Student: A tyrosine sits just before the C-terminus of our target, a group-specific protein from Bacillaceae, and an antibody Fv is modelled against the surface around it.

The target: MNFYIASGLDNKEIVRRVRDRLIAAGHVHTYDWTKNSRAMAVADLRAIGITERDAVKASDVILVLLPGGKGTHIELGIGIGLEKKIHLYSDKEIAVNTATTFYYLDQIDYYYGELESFITYIIDLYA

The starting design: VH: QVQLVQSGAEVKKPGASVKVSCKAFGYTFTSFEIHWVRQAPGQGLEWVGWIDPLVGVSNYAQKFQGRVTMTRDTSISTAYMELSRLRSDDTAVYYCARRRQPPPAFDIWGQGTMVTVSS VL: DIQMTQSPSSVSASVGDRVTIACRASESVYKFLNWYQQRPGKAPQLLIYAASRLESGVPSRFSGSGSGTDFTLTINSLQPEDFATYYCQQDFRRPTTFGGGTKLEIK

In silico complex, binder last:
Amino acid sequence: MNFYIASGLDNKEIVRRVRDRLIAAGHVHTYDWTKNSRAMAVADLRAIGITERDAVKASDVILVLLPGGKGTHIELGIGIGLEKKIHLYSDKEIAVNTATTFYYLDQIDYYYGELESFITYIIDLYA
Amino acid sequence: QVQLVQSGAEVKKPGASVKVSCKAFGYTFTSFEIHWVRQAPGQGLEWVGWIDPLVGVSNYAQKFQGRVTMTRDTSISTAYMELSRLRSDDTAVYYCARRRQPPPAFDIWGQGTMVTVSS
Amino acid sequence: DIQMTQSPSSVSASVGDRVTIACRASESVYKFLNWYQQRPGKAPQLLIYAASRLESGVPSRFSGSGSGTDFTLTINSLQPEDFATYYCQQDFRRPTTFGGGTKLEIK
């Protein structure tokens, strides 16, 4: 399947770990934003934005690795609007006071716990 | 002893409404989605909709949109399904089920509530 | 919506037989496929989840296989208590949808 990973900039290591494991399992990573260099101009930001939007559109499955920032939640919104399958991962249960209402939509499946268990779960269910 | 216990059978006339209850025992009610599934006599299973008991968000199958409302009362660990403007083809057994994930499955079902709609 | 098609709609078999029930999805559901057993007059009960995982307390004569669009439930060494209707369910995309059921009658 084609997949996109949405996460915060501080999560590059866990994003790369998920990326590598899913690619090794035969899946297609639609865009790897962890390889982006620092954007300094508006034209660079526009190009990145187009690429990320289009990668979400081309994906069968969106993996949202919390915590995430503004871009993560915009990508979640694009995935919701396009009726994509979404897996929401966190190492801990999400506190209601820090959650958005969009986390509770019917296309969102949660996974709480260890990252390795989540990776194994996704590989098994999409094998 | 995890279980879901539903309210008793109902006989209704066309045009009336029915409200079915589903009380959870033996687990944290707000931690799992509650889904509603119906089965007309001699027929298969048809999904009606679901509710998230923690936050009260619900969604319904398109054919029931505008006629069904799903609510809950967390203080008594109870989910409700109300179906309005009843027709004879709404005659069915109505089940509530708990959705466990990951991976997703309906692991606990209520005993069912027969709703009969007849003139 | 994802349509789920079960075959056969009914089957008659003897105690000790091997029975196979097929379920087909109109589009890929990967392994997001569950099987339920419904005895006459009772609620459905979860039998198999994630295409092949046996629910706790379910006898090992039940097994599930498949991924994508084609799935199989197998009952080895059929027992009298296995007289029931069996339903597959995809839970990949909402609305979640069920197969039409397979009624298993024991001779």

How should I read the results?

Tutor: Every structure and outcome here is computed from a structural model, so treat it as plausible but unverified by experiment. Numbering is sequential along each chain, not by an antibody scheme. Binder residues carry VH or VL, and all others, like that tyrosine, Tyr126, belong to the target.

Student: The first round changes VL alanine 50 to tryptophan, in CDR-L2. The alanine only grazes Leu125. Does this make a better predicted binder?

Tutor: No, a far worse one, so the starting design remains the current lead. The variant cannot be placed reliably, leaving no contacts to interpret. The bulky indole may simply lack room beside the target's last helix.

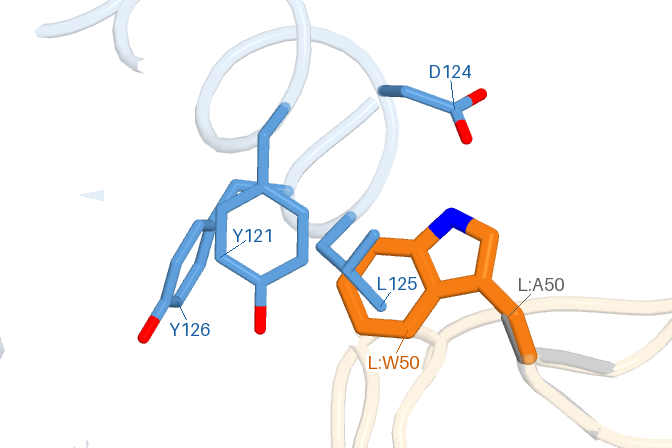
VL alanine 50 to tryptophan is laid onto the earlier pose near Asp124, Leu125 and Tyr126, with the old side chain gray, the new one orange and target residues blue. In every panel, a dashed line is a polar contact in that particular model; the text follows the consensus of the predictions, so the two can differ.

Student: Next come VH glutamate 33 to aspartate and VL arginine 94 to methionine. The CDR-H1 glutamate has no consistent target contact, while the CDR-L3 arginine lies against Asp106 and hydrogen-bonds to its backbone. Is the prediction better, worse or a tie?

Tutor: Worse by far, with no dependable pose. Methionine cannot replace that side-chain hydrogen bond, which may matter, but either substitution could be responsible.

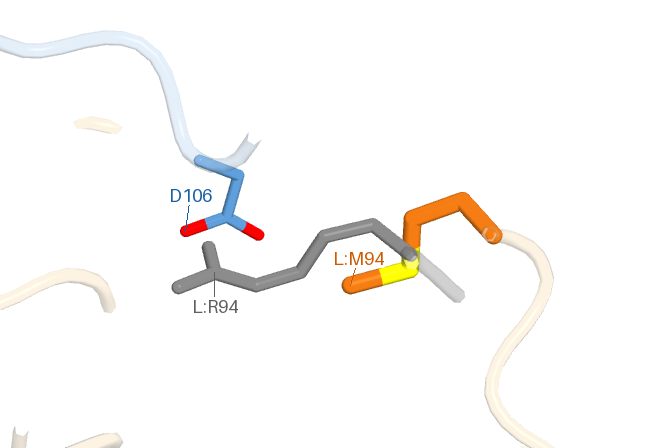
VL arginine 94 to methionine is shown beside the target's Asp106.

Student: Now VH leucine 54 to valine, in CDR-H2, with VH proline 104 to lysine, in CDR-H3. The leucine rests on Val96, and the proline brushes Asp109 and Tyr121. Tighter or looser predicted binding?

Tutor: Tighter, and this becomes the current lead. The valine only skims Glu93, while the lysine forms a salt bridge with Asp109 and a hydrogen bond to the Tyr110 backbone. Among other shifts, VH Val57 meets Tyr104 and VH Pro103 leaves Tyr121. This round alone cannot say which substitution helps.

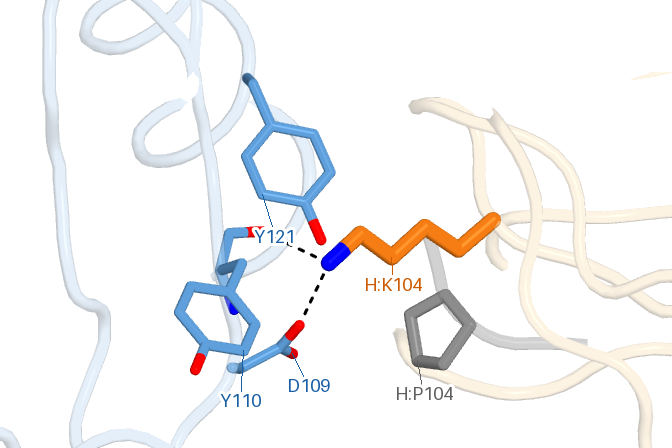
VH proline 104 to lysine is shown with the target's Asp109, Tyr110 and Tyr121.

Student: In CDR-L1, take VL tyrosine 30 to leucine with VL phenylalanine 32 to tryptophan. The tyrosine touches Met1 and Tyr126, and the phenylalanine sits among His87, Leu125 and Tyr126. Where is this variant predicted to land relative to the current lead?

Tutor: Far below it, and without a trustworthy pose. Shrinking one neighbour of Tyr126 while enlarging another probably spoils the fit, though their effects cannot be separated.

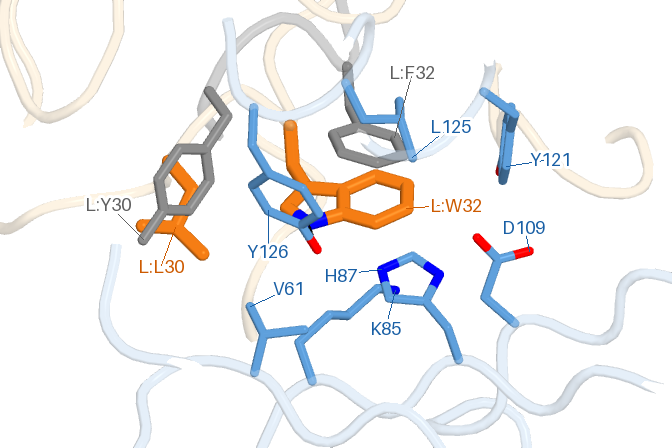
VL tyrosine 30 to leucine and VL phenylalanine 32 to tryptophan appear near the target's His87, Leu125 and Tyr126.

Student: In CDR-H2, VH Asp52 hardly reaches Tyr104. Does VH aspartate 52 to histidine hurt predicted binding?

Tutor: No, it helps, and the histidine joins the current lead. It settles against Tyr104, although VH Val57 loses its contact there. A largely neutral ring probably suits that aromatic side chain better than a carboxylate, which is costly to shield from water.

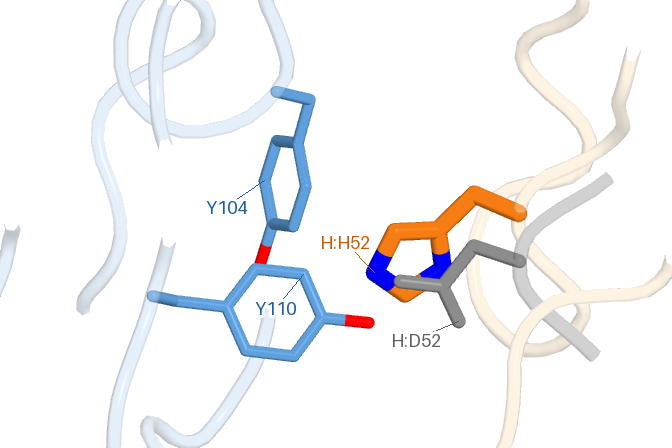
VH aspartate 52 to histidine is shown with the target's Tyr104 and Tyr110.

Student: VH Lys104 pairs with Asp109 and bonds to the Tyr110 backbone. If the current lead takes VH lysine 104 to proline, restoring the starting residue, which way should binding move?

Tutor: Upward, the model predicts, so proline is carried forward. It only brushes Asp109 and Tyr121, but VH Pro103 regains Tyr121. Proline may shape the loop in a way that outweighs the salt bridge. This suggests that VH Val54 supplied the earlier gain, though it is never tested alone.

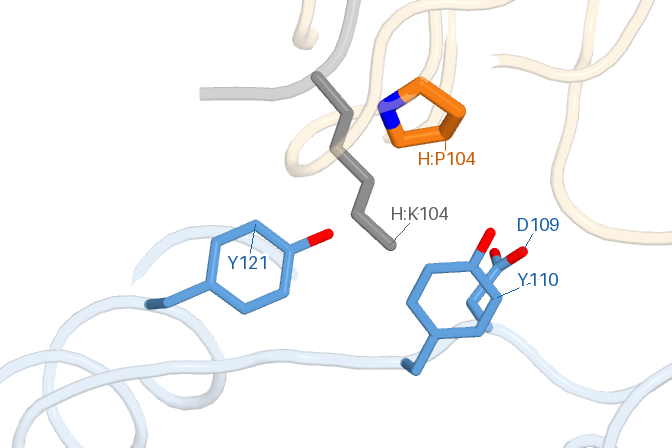
VH lysine 104 to proline is shown with the target's Asp109, Tyr110 and Tyr121.

Student: Next are VH histidine 52 to valine and VL tyrosine 30 to methionine. The histidine contacts Tyr104, and the tyrosine Met1 and Tyr126. Does the pair make a better predicted binder?

Tutor: No, a much worse one. The valine still touches Tyr104, and the methionine keeps Tyr126 but loses Met1. Each removes a flat ring, so poorer packing at either site could explain the drop.

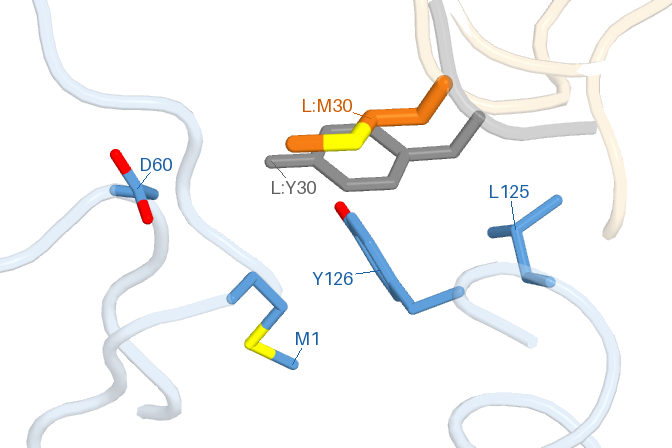
VL tyrosine 30 to methionine appears beside the target's Met1, Leu125 and Tyr126.

Student: VH Pro102, in CDR-H3, nestles against Tyr111 and Tyr121. Would you tag VH proline 102 to tryptophan as better, worse or a tie?

Tutor: Worse, in the prediction. Tryptophan keeps both tyrosines, reaches His87, Ile122 and Leu125, and hydrogen-bonds to the Tyr110 backbone. Those contacts do not explain the loss. Perhaps the loop needs proline's rigidity.

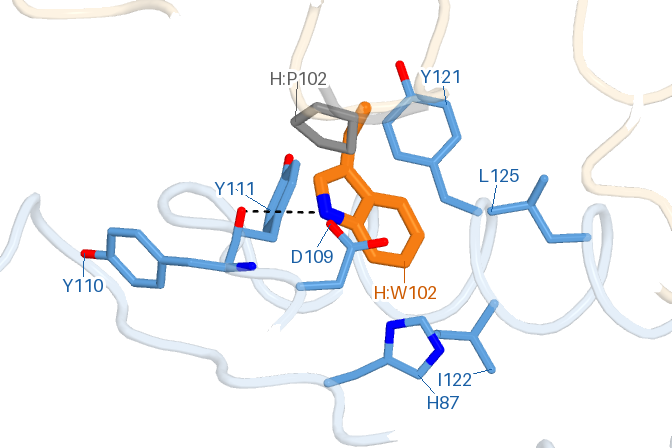
VH proline 102 to tryptophan is shown among the target's His87, Tyr111, Tyr121, Ile122 and Leu125.

Student: Back at the ring touching Met1 and Tyr126, is modelled binding tighter or looser after VL tyrosine 30 to arginine?

Tutor: Looser. Arginine keeps Tyr126 but loses Met1, as methionine does, and a new hydrogen bond from VL Ser67 to the Ala127 backbone does not compensate. Tyrosine's broad ring seems better able to span this patch than a flexible chain.

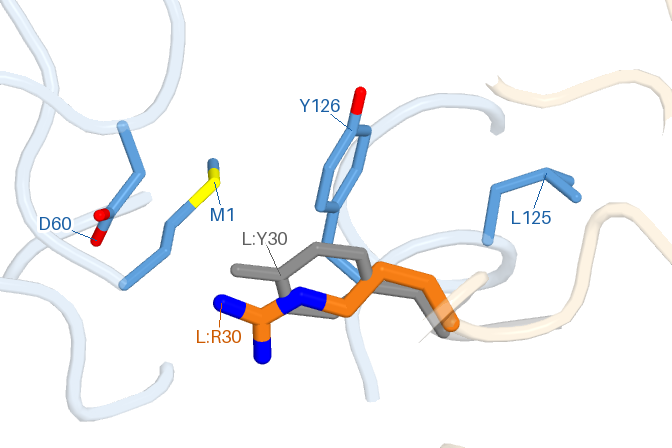
VL tyrosine 30 to arginine appears beside the target's Met1, Asp60 and Tyr126.

Student: VL phenylalanine 32 to tyrosine adds a hydroxyl to the ring lying against His87, Leu125 and Tyr126. Where does the prediction put it relative to the current lead?

Tutor: Below it. The tyrosine contacts Lys85, Leu125 and Tyr126, and hydrogen-bonds to His87 and Tyr126. Those bonds may not repay the cost of stripping water from the hydroxyl and giving up the packing against His87.

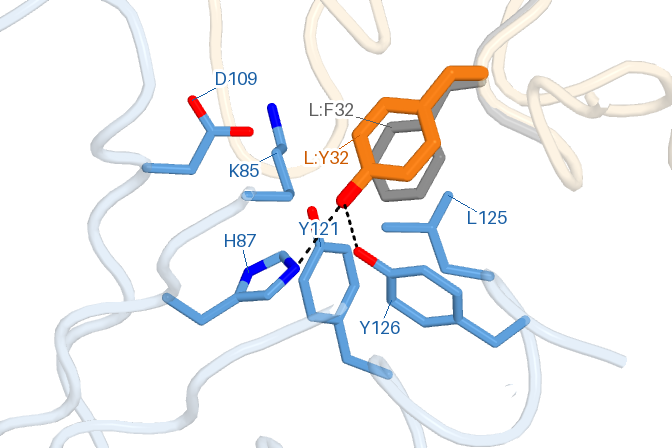
VL phenylalanine 32 to tyrosine is shown among the target's Lys85, His87, Leu125 and Tyr126.

Student: Now VH proline 102 to phenylalanine with VL arginine 93 to lysine. The proline touches Tyr111 and Tyr121, and the CDR-L3 arginine hydrogen-bonds to the Glu83 backbone. Does the pair hurt?

Tutor: Yes, it hurts predicted binding. Phenylalanine adds His87, Phe118, Ile122 and Leu125, while the lysine finds no stable partner. As with tryptophan, losing proline may be costly, but so may losing the bond to Glu83.

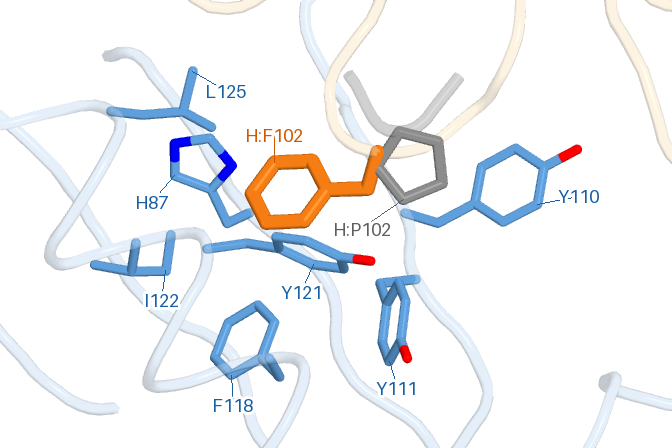
VH proline 102 to phenylalanine is shown among the target's His87, Tyr111, Phe118 and Tyr121.

Student: VH Val55, in CDR-H2, leans on Tyr104. Supposing the current lead acquires VH valine 55 to methionine, which way would binding move?

Tutor: Probably nowhere. The prediction stays about flat, and valine is retained. Methionine also lies against Tyr104, so either hydrophobic side chain appears adequate.

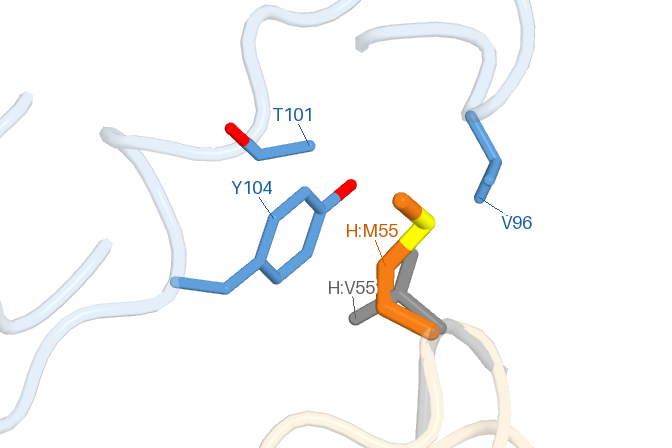
VH valine 55 to methionine appears with the target's Val96, Thr101 and Tyr104.

Student: VL Lys31, in CDR-L1, forms a salt bridge with Asp124 and rests against Leu125, with a hydrogen bond between their backbones. Does VL lysine 31 to tryptophan make a better predicted binder?

Tutor: No, a far worse one. Tryptophan preserves the Leu125 interactions, touches Tyr126 and Ala127, and bonds to the Ala127 backbone. The salt bridge is gone, however, and that loss, perhaps with the added bulk, is the likely cause.

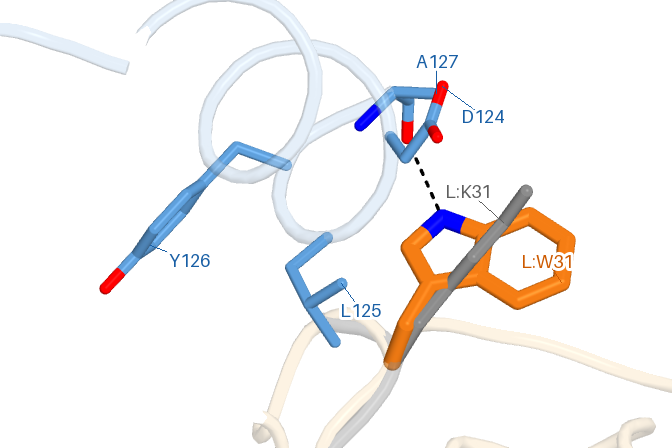
VL lysine 31 to tryptophan is shown along the target's Asp124, Leu125, Tyr126 and Ala127.

Student: VH Trp50, in CDR-H2, lies against Asp106 and hydrogen-bonds to it. Is VH tryptophan 50 to asparagine better, worse or a tie?

Tutor: A predicted tie, so tryptophan stays. Asparagine keeps the hydrogen bond without the packing, and VL Arg94 gains a salt bridge to Asp106. Either the large ring contributes little, or the new pairing offsets its loss.

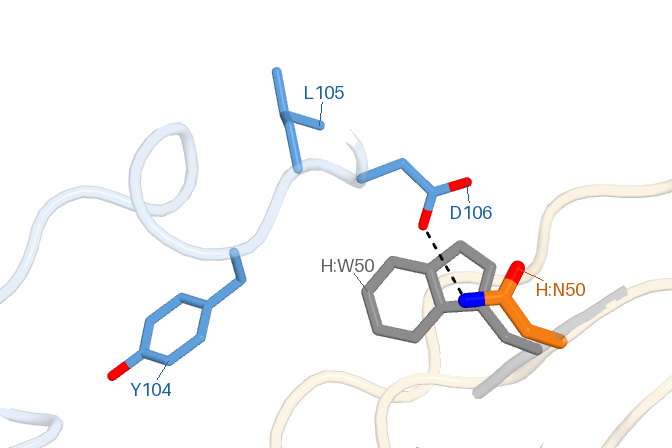
VH tryptophan 50 to asparagine appears beside the target's Tyr104, Leu105 and Asp106.

Student: Return to the lysine that engages Asp124 and Leu125. Tighter or looser computed binding after VL lysine 31 to arginine?

Tutor: Neither, really, and lysine stays. Arginine keeps the Leu125 interactions and trades the salt bridge for a hydrogen bond to the Asp124 backbone. Set beside tryptophan, this suggests that a flexible, positive side chain matters more than that exact salt bridge.

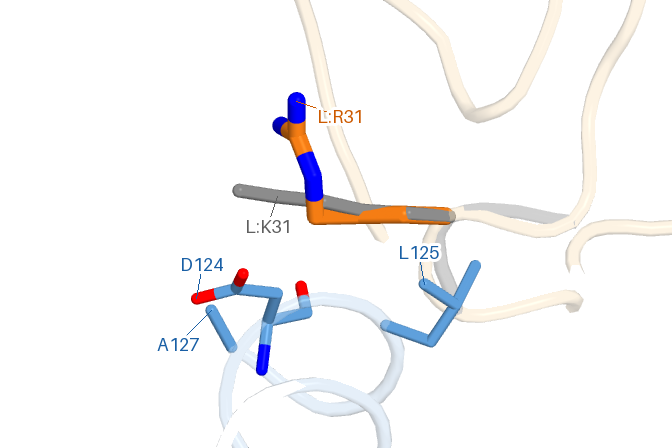
VL lysine 31 to arginine is shown with the target's Asp124, Leu125 and Ala127.

Student: VL Phe92, in CDR-L3, contacts Lys85 and Tyr126, and its backbone hydrogen-bonds to Lys85. Where does VL phenylalanine 92 to arginine land against the current lead?

Tutor: Below it, by prediction. Arginine gives up those contacts and bonds to the Asp60 backbone instead. Losing the ring probably leaves Tyr126 less well covered, and a positive charge may be unwelcome near Lys85.

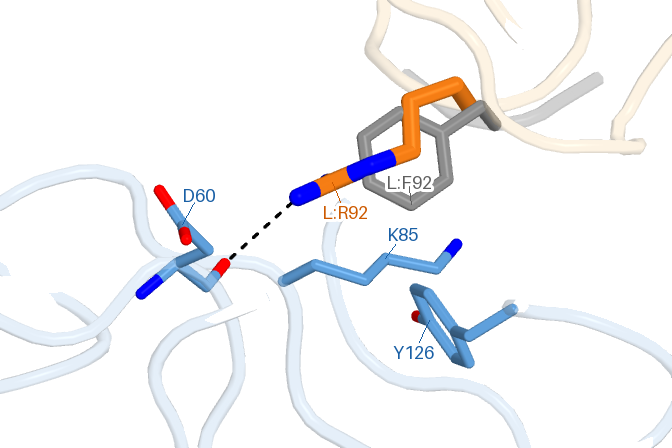
VL phenylalanine 92 to arginine appears with the target's Asp60, Lys85 and Tyr126.

Student: Which design comes out best overall?

Tutor: The one carrying VH leucine 54 to valine and VH aspartate 52 to histidine, with VH Pro104 as it began. It is predicted to bind far better than the starting design, and its interface is modelled with confidence.

Its sequence: VH: QVQLVQSGAEVKKPGASVKVSCKAFGYTFTSFEIHWVRQAPGQGLEWVGWIHPVVGVSNYAQKFQGRVTMTRDTSISTAYMELSRLRSDDTAVYYCARRRQPPPAFDIWGQGTMVTVSS VL: DIQMTQSPSSVSASVGDRVTIACRASESVYKFLNWYQQRPGKAPQLLIYAASRLESGVPSRFSGSGSGTDFTLTINSLQPEDFATYYCQQDFRRPTTFGGGTKLEIK

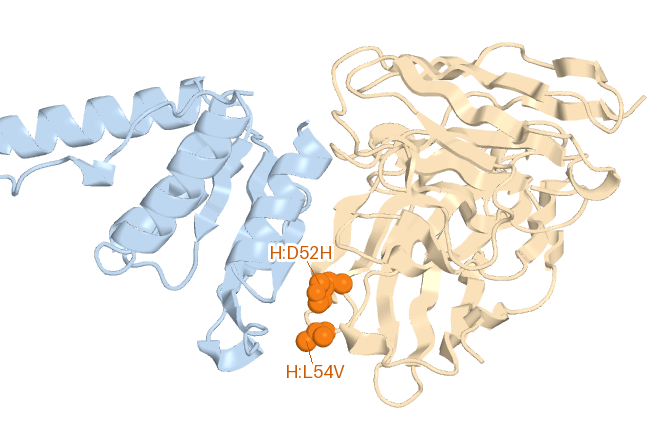
The whole final complex shows the target in pale blue and the binder in pale orange, with the changed side chains, VH Val54 and VH His52, as orange spheres.

Student: So what does this target want from a binder?

Tutor: Around Leu125 and Tyr126, the predictions favor the aromatic rings of VL Tyr30, VL Phe32 and VL Phe92, with lysine or arginine at VL 31 facing Asp124. At Tyr104 they favor histidine over aspartate at VH 52, with valine or methionine at VH 55 and, less certainly, valine at nearby VH 54. Asp106 seems to suit a hydrogen-bonding partner at VH 50, large or small. Near Tyr111 and Tyr121, they favor keeping the prolines of CDR-H3.

They argue against tryptophan at VL 31 or VL 50, a hydroxyl on VL Phe32, and flexible chains in place of the rings around Tyr126. VL Arg93 and VL Arg94 look worth keeping, though that evidence comes only from paired substitutions. Large aromatics at VH 102 are also best avoided: they touch more of the target, yet the predictions favor the compact proline.